Q: Which surface of the target does the binder cover?

A: The target is a flavin reductase from Micromonospora, possibly just one domain of it. The binder, a nanobody, lies across a mostly helical surface that mixes threonines with hydrophobic side chains. The structures and the changes in binding discussed here are all computed, and none is confirmed by measurement.

Q: The target sequence is: MSENRSQQHRDRRPMPDPHEPVSPSWQCRDCGREWPCPSRRQILLDEYRQQSTNLRVYLATCLTSATQDLTANPADLRDRFLGWVPHRVWS

The starting nanobody is: QVQLQESGGGLVQPGGSLRLSCAASGFTFSDYAMSWVRQAPGEGREWVSSINPRGSYPYYADSVKGRFTIARDNVKNTLYLLMDSLKSDDTAVYYCARASIKLRRGDVSWGQGTQVTVSS

The predicted pose of the binder on its target:
């Protein structure tokens, strides 16, 4: 894929995000568990505070992409990627 | 210049059907998974459905499973939402959405939305 733009700023390059997925296995790079691992789930909940719809859209995008790499039952993949996201009524 | 333009909304009675369209331009449509999101009056936005770039493996929110069908036409660069057995709870503005898994946070591009009103 496209190179990260931050390659031009090596002295100030941000660290890779912890617990990112590895393609095509969709395992966590750092802990080896199925992505999103427990640590990544917490990071995402913190990053998407008050933006749960954007989180669901992002994870659904990941889910649909993962179906091209993984052979698991579609319902199991849905639970893995989306089932852990809290249902909260925010106004 | 990502552009997403929804259409096909309107007034429909409970139990009725409607088909929404989203015309996409400014990016290679067939490379991206696409989603529908809706926002009911006074509520936050709700994810409805997503479909992968090839048009397979659709996913749906529990609230619409069995009633809604997402589809895409990669020749016409158009995303669809076929809505059957409509209920008053489906009243909302419906948005077409594109996200990228390559973005750290995954900013979402939205259209302007199309109003669906289910009323007797």
């Amino acid at each position: 894929m496209s190179e990260n733009r931050s390659q031009q700023h090596r002295d100030r390059r941000p660290m890779p995000d912890p617990h990112e997925p590895v393609s095509p296995s969709w395992q966590c790079r750092d802990c080896g568990r199925e992505w999103p691992c427990p640590s990544r789930r917490q990071i995402l909940l913190d990053e998407y505070r008050q933006q749960s719809t954007n989180l669901r859209v992002y994870l659904a995008t990941c889910l649909t992409s993962a179906t091209q790499d993984l052979t698991a039952n579609p319902a199991d993949l849905r639970d893995r990627f989306l089932g852990w996201v809290p249902h909260r009524v925010w106004s | 210049q990502v552009q997403l333009q929804e259409s096909g909304g309107g007034l429909v009675q409970p139990g009725g059907s409607l088909r929404l369209s989203c015309a996409a331009s400014g990016f290679t449509f067939s490379d991206y998974a696409m989603s529908w999101v809706r926002q009911a009056p006074g509520e936050g936005r709700e994810w409805v459905s997503s479909i992968n770039p090839r048009g397979s493996y659709p996913y749906y929110a529990d609230s619409v499973k069995g009633r809604f069908t997402i589809a895409r036409d990669n020749v016409k660069n158009t995303l669809y939402l076929l809505m059957d057995s409509l209920k008053s709870d489906d009243t909302a503005v419906y948005y077409c959405a594109r996200a990228s898994i390559k973005l750290r946070r995954g900013d979402v591009s939205w259209g302007q939305g199309t109003q669906v009103t289910v009323s007797s």

Numbering runs sequentially along each chain, with no antibody scheme, and each step changes the incumbent, the best binder so far. The first is A33L/I51Q. A33 in CDR1 rests against target T61, while I51 in CDR2 only grazes target T64. In which direction does affinity shift?

A: Sharply downward, in the prediction, so the starting design stays. The variant has no reliable modelled placement on the target. Leucine may be too large for the space beside target T61, or glutamine may disturb a position that usually faces the nanobody's core, but the two effects cannot be separated.

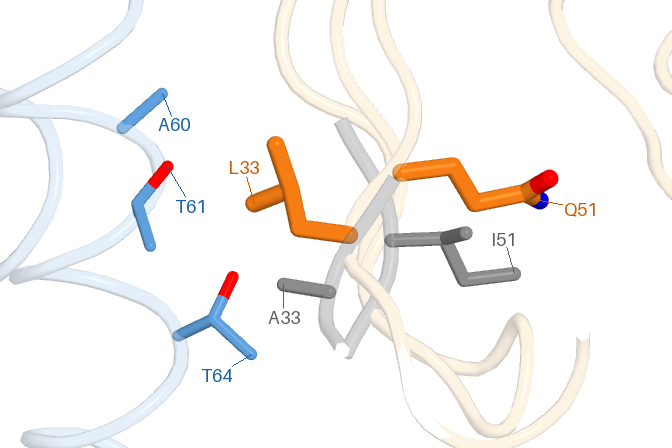
A33L/I51Q is shown near target A60, T61 and T64, with old side chains gray, new ones orange and target residues blue. Only one of the repeated predictions is pictured each time, with dashes for its possible hydrogen bonds; the text counts only contacts that most of the models share.

Q: Binder N52, in CDR2, lies against target T64. What does N52Y do to binding?

A: It leaves predicted binding about as it is, and is not kept. The tyrosine touches target T64 and Q68, while binder Y59 trades its packing against target T64 and T67 for a hydrogen bond to the latter. The gains and losses may cancel.

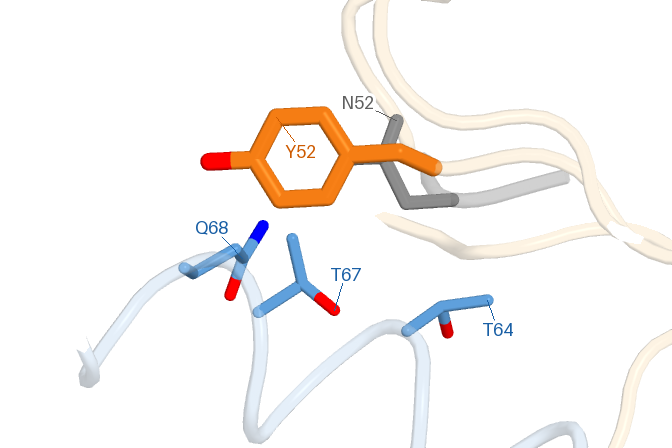
N52Y is shown with target T64, T67 and Q68.

Q: I51H/I101N replaces binder I51, with its faint touch on target T64, and I101 in CDR3, which covers target T61 and C62. Does this variant bind less or more avidly?

A: Less avidly, by prediction, and it is dropped. No dependable bound arrangement emerges, so there are no new contacts to read. Both changes put polar groups in place of hydrocarbon, which could cost packing within the nanobody or against the helix.

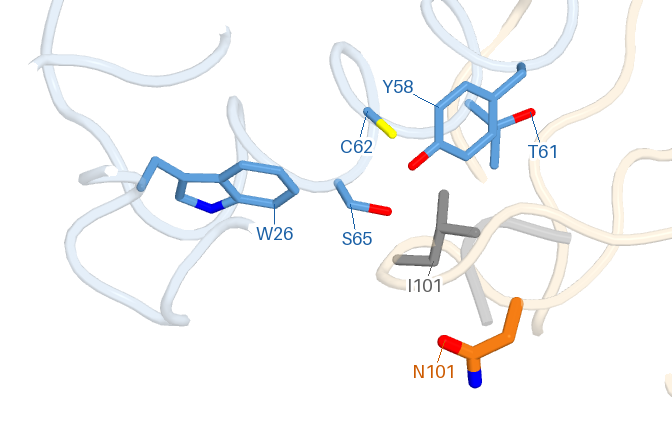
I101N is shown with target W26, Y58, T61, C62 and S65.

Q: Would I101L, at that same contact with target T61 and C62, be expected to raise or lower binding?

A: Most likely neither, so isoleucine stays. Leucine keeps both contacts and also reaches target S65. This patch seems to accept another aliphatic shape without rewarding the extra reach.

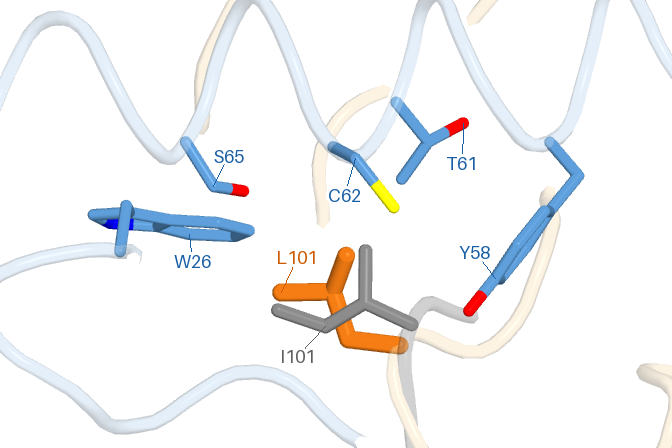
I101L is shown beside target W26, Y58, T61, C62 and S65.

Q: Binder Y59, in CDR2, spreads over target L63, T64, T67 and R78 and hydrogen-bonds to the backbone of target P74. How does Y59E rate?

A: Neutral, according to the prediction, and it is not adopted. Glutamate holds on to only target L63 and T64, while binder Y57 picks up target Q68. A negative charge near target R78 might compensate, but no salt bridge from the glutamate appears, and the contacts leave the tolerance largely unexplained.

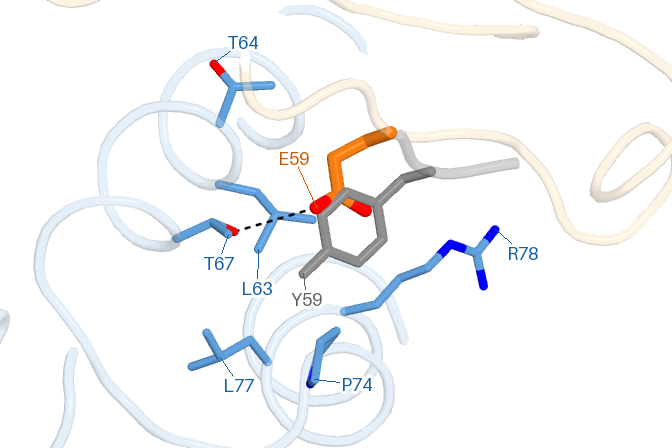
Y59E is shown with target L63, T64, T67, P74, L77 and R78.

Q: In Y57R/A99E, the CDR2 tyrosine being replaced leans on target T67, and the CDR3 alanine just brushes target V57 and T61. Is this variant predicted to be the better binder?

A: No, it is predicted far worse and is discarded. Its position on the target is uncertain. Glutamate may bury a charge where there is little room, or losing the aromatic ring may hurt, and either change could be responsible.

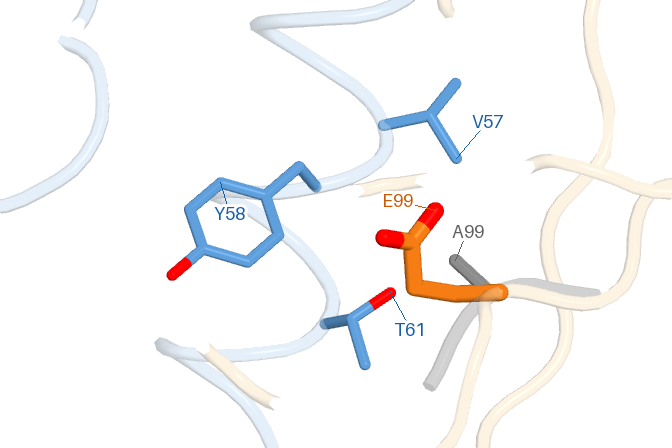
A99E is shown with target V57, Y58 and T61.

Q: Binder V108, in CDR3, sits against target V57. Which way does V108I move affinity?

A: Upward, in the prediction, and this becomes the incumbent. Isoleucine keeps target V57 and extends to target N54. Its extra carbon probably fills spare room along the helix while preserving valine's branched, hydrophobic character.

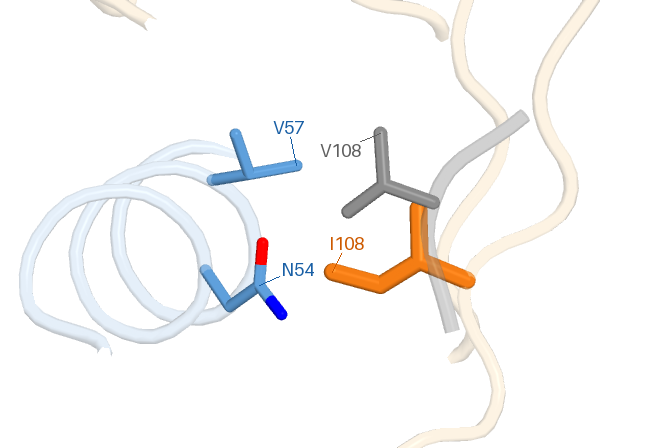
V108I is shown with target N54 and V57.

Q: In this incumbent, binder I101 touches target W26, T61 and C62. How does I101V change binding?

A: Computed binding stays about the same, and isoleucine is retained. Valine still meets target T61 and C62, and its backbone hydrogen-bonds to target Y58. The contact with target W26 goes, as does the salt bridge from binder R104 to target D17. Keeping the helix covered may be what matters most here.

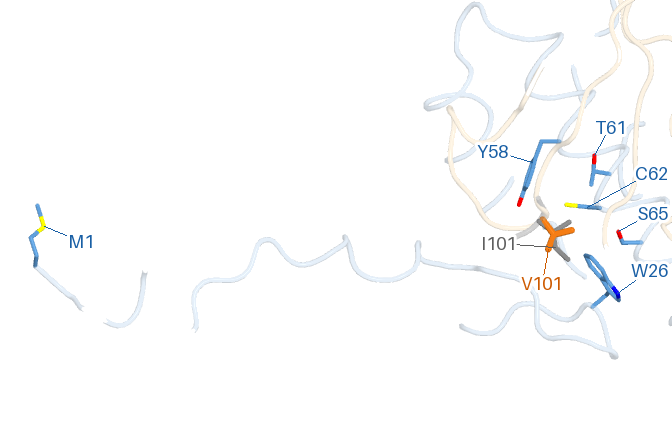
I101V is shown with target residues including W26, Y58, T61 and C62.

Q: Binder L103, also in CDR3, makes only glancing contact with target Y58. Does the L103S variant bind less or more avidly than the incumbent?

A: More avidly, as modelled, so L103S is carried forward with V108I. Serine is just as marginal against target Y58, so the contacts do not explain the gain. A small polar residue might suit an exposed loop position better than leucine does.

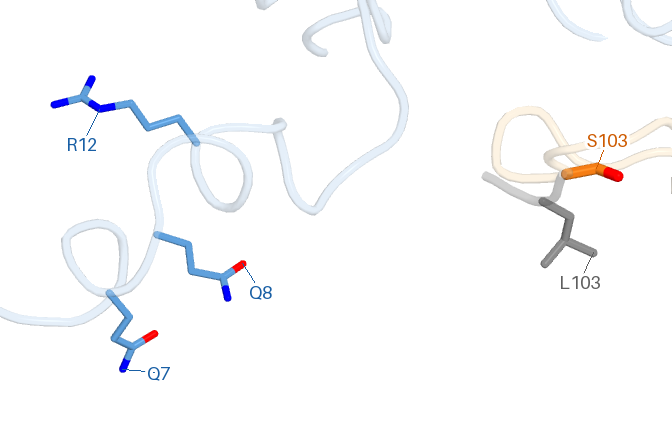
L103S is shown with target Q7, Q8 and R12.

Q: S100W/R105G alters CDR3, where S100 skims target Y58 and T61, and R105 lies against target E47 and forms a salt bridge with it. Would the pair raise or lower binding?

A: It is expected to lower it, and the incumbent stands. Tryptophan hardly reaches target Y58, and glycine gives up the salt bridge, leaving a faint touch on target Y48. Bulk that finds no useful packing could strain the loop, or glycine could loosen it; this step alone cannot say which.

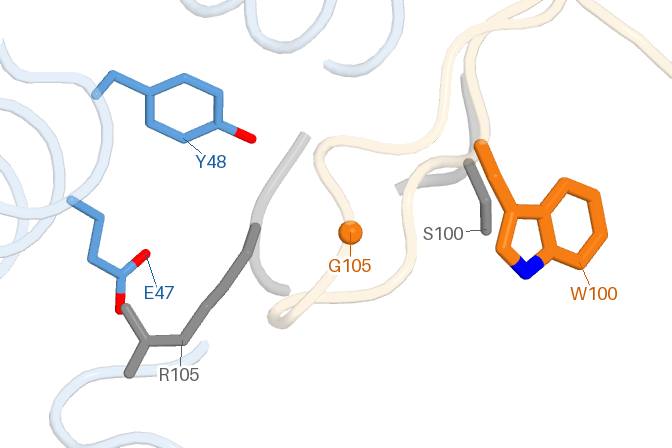
S100W/R105G is shown with target E47 and Y48.

Q: Binder A99 now rests on target T61. Binder I101 covers target T61 and C62, with a backbone hydrogen bond to target Y58. How does A99Q/I101V rate?

A: Harmful, by prediction, so neither change stays. Glutamine presses against target Y58 and T61, valine keeps the packing but lacks the hydrogen bond, and binder W47 gains target R56. Since I101V alone is neutral in an earlier incumbent, suspicion falls on glutamine, which may crowd the base of CDR3.

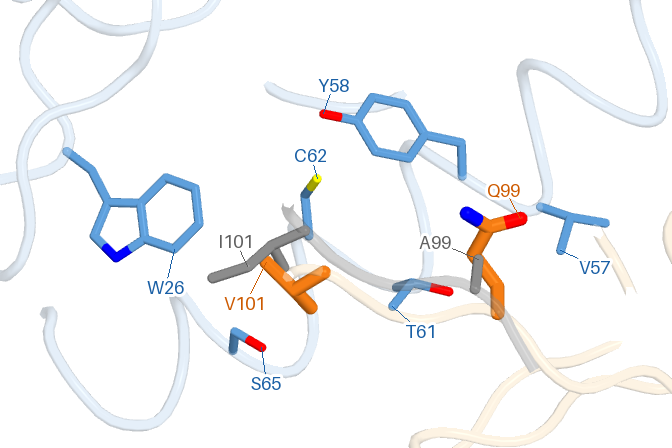
A99Q/I101V is shown with target W26, V57, Y58, T61, C62 and S65.

Q: Binder Y57 currently touches target T67 and P74, and its backbone hydrogen-bonds to target T64. Is the Y57N variant predicted to be the better binder?

A: Yes, predicted better, and Y57N joins the incumbent. Asparagine loses the links to target T64 and P74, but both touches and hydrogen-bonds to target T67. A short amide is a plausible partner for threonine, which may account for the gain in this setting.

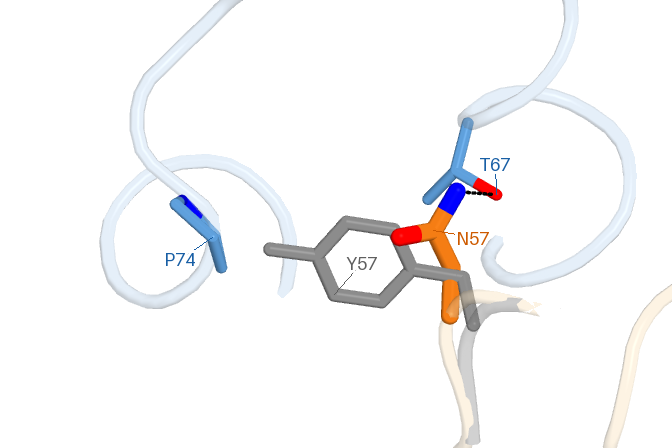
Y57N is shown with target T67 and P74.

Q: Binder N52 now meets target T64 and Q68 and hydrogen-bonds to target T67. In which direction does N52Y shift affinity from here?

A: Steeply downward, the prediction says, so asparagine remains. No trustworthy placement is found. The same change is neutral in the starting design, so its surroundings evidently matter. With asparagine at binder position 57, CDR2 may sit in a way that leaves no room for tyrosine at 52, although CDR3 differs too.

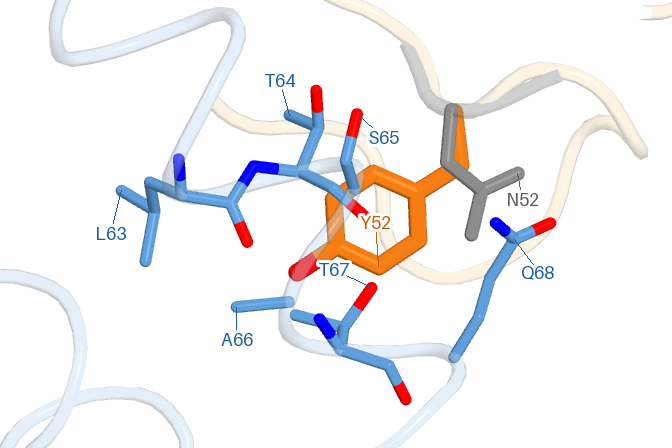
The N52Y variant is laid onto the earlier design's pose, with target L63 through Q68.

Q: Next is S35T/R105D. S35 in CDR1 scarcely reaches target V57 and T61. Binder R105 has its contact and salt bridge with target E47, plus a backbone hydrogen bond to target Y48. What happens to binding?

A: It is predicted to stay much as it is, and the pair is not kept. Threonine settles against target V57, while aspartate is left barely in reach of target E47 and Y48. Either the added methyl offsets the lost salt bridge, or that bridge contributes little.

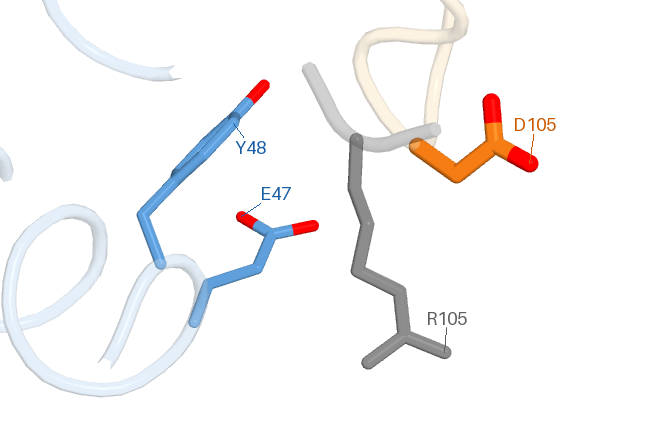
R105D is shown with target E47 and Y48.

Q: Y59N/A99V replaces the tyrosine that spans target L63, T64, T67 and R78 and bonds to the backbone of target P74, along with the alanine on target T61. Is binding less or more avid?

A: Far less avid, as computed, and the incumbent holds. Asparagine retains only target L63, and binder N52 loses its hydrogen bond to target T67. Valine touches target V57 and T61, and binder I101 gains target Y58. Losing the ring may hurt, but Y59E also removes it without a predicted penalty, so crowding by valine is at least as plausible. Neither change is tested alone.

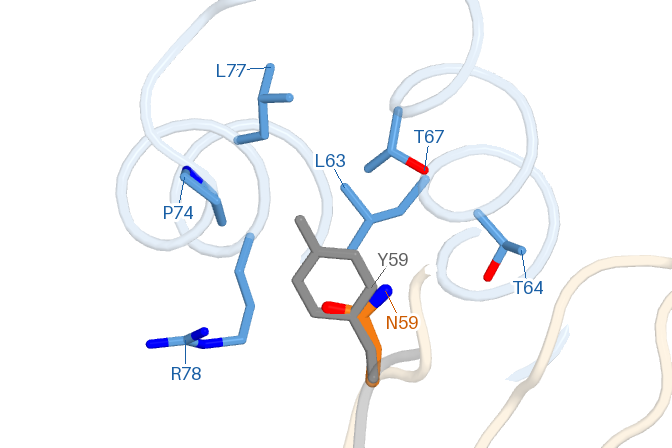
Y59N is shown with target L63, T64, T67, P74, L77 and R78.

Q: R105G by itself removes the arginine that engages target E47 and Y48. Would it be expected to raise or lower binding?

A: Neither, most likely, and arginine stays. Glycine has almost no contact with either residue, which suggests the salt bridge is dispensable, perhaps because water competes for it. This also points to tryptophan as the trouble in S100W/R105G, though the incumbent has since acquired Y57N.

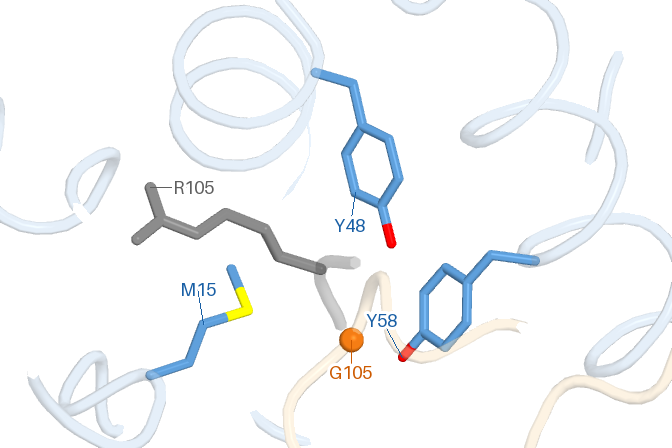
R105G is shown with the old binder laid onto the new pose, beside target M15, Y48 and Y58.

Q: N52H/N57Y replaces two CDR2 asparagines. Both hydrogen-bond to target T67; binder N57 also rests on it, and binder N52 touches target T64 and Q68. Is this variant predicted to be the better binder?

A: Yes, predicted better, and it becomes the incumbent. Histidine lies on target T64 and hydrogen-bonds to target Q68, while the restored tyrosine covers target T64, T67 and Q68. Binder Y59 moves its hydrogen bond from target P74 to target T67 and now rests against the proline. Binder V37 gains target T53, and binder A99 loses target T61. The two rings may fit the helix well together, but neither earns the credit alone.

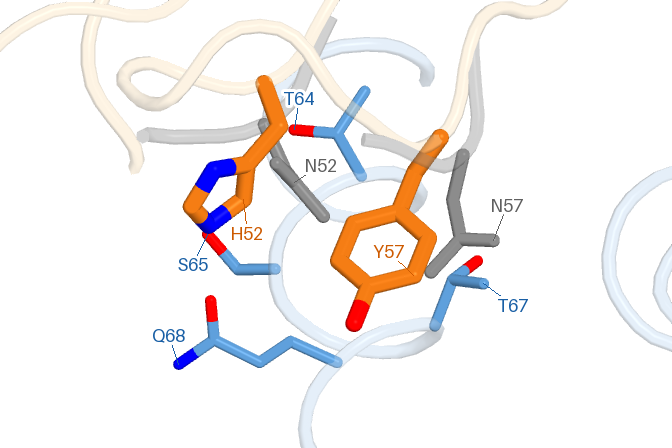
N52H/N57Y is shown with target T64, S65, T67 and Q68.

Q: Which design is best overall?

A: That last incumbent, which carries N52H/L103S/V108I, with position 57 back at its original tyrosine. It is predicted to bind far better than the start, and its interface is modelled with confidence. Its sequence is: QVQLQESGGGLVQPGGSLRLSCAASGFTFSDYAMSWVRQAPGEGREWVSSIHPRGSYPYYADSVKGRFTIARDNVKNTLYLLMDSLKSDDTAVYYCARASIKSRRGDISWGQGTQVTVSS

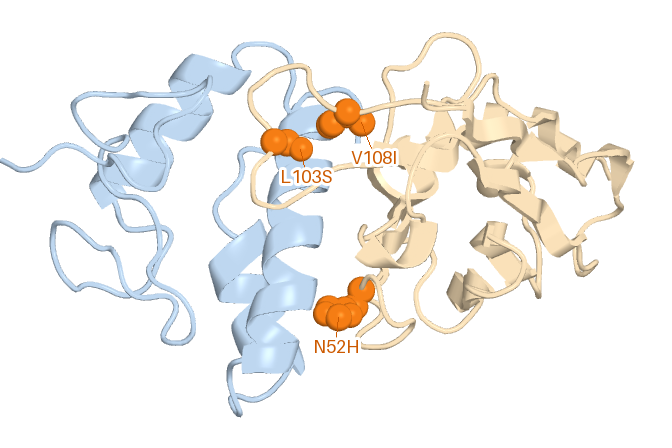
The whole final complex is shown with the target pale blue, the binder pale orange and the side chains that differ from the start as orange spheres.

Q: What does this target want from a binder?

A: The predictions favor close packing along the helical stretch from target T53 to Q68. The binder's framework supplies a base: V37 and R45 meet target T53, W47 covers target R56, V57, A60 and L82, and binder D62 and the Y60 backbone hold target R78. No step tests those positions.

In CDR2, they favor histidine at 52 with tyrosines at 57 and 59, rings that together offer packing and hydrogen bonds around target T64, T67 and Q68. These positions are best judged together, since asparagine at 57 is preferred when 52 is also asparagine, and 59 tolerates glutamate in the starting design.

In CDR3, they favor isoleucine at 108 against target N54 and V57, an aliphatic side chain at 101 over target T61 and C62, and serine over leucine at 103. The salt bridges from binder R104 and R105 appear optional.

The predictions argue against tyrosine at binder position 52 alongside asparagine at 57. More tentatively, because the evidence comes from paired changes, they favor keeping binder positions 33, 99 and 100 small and avoiding polar replacements at 51 and 101.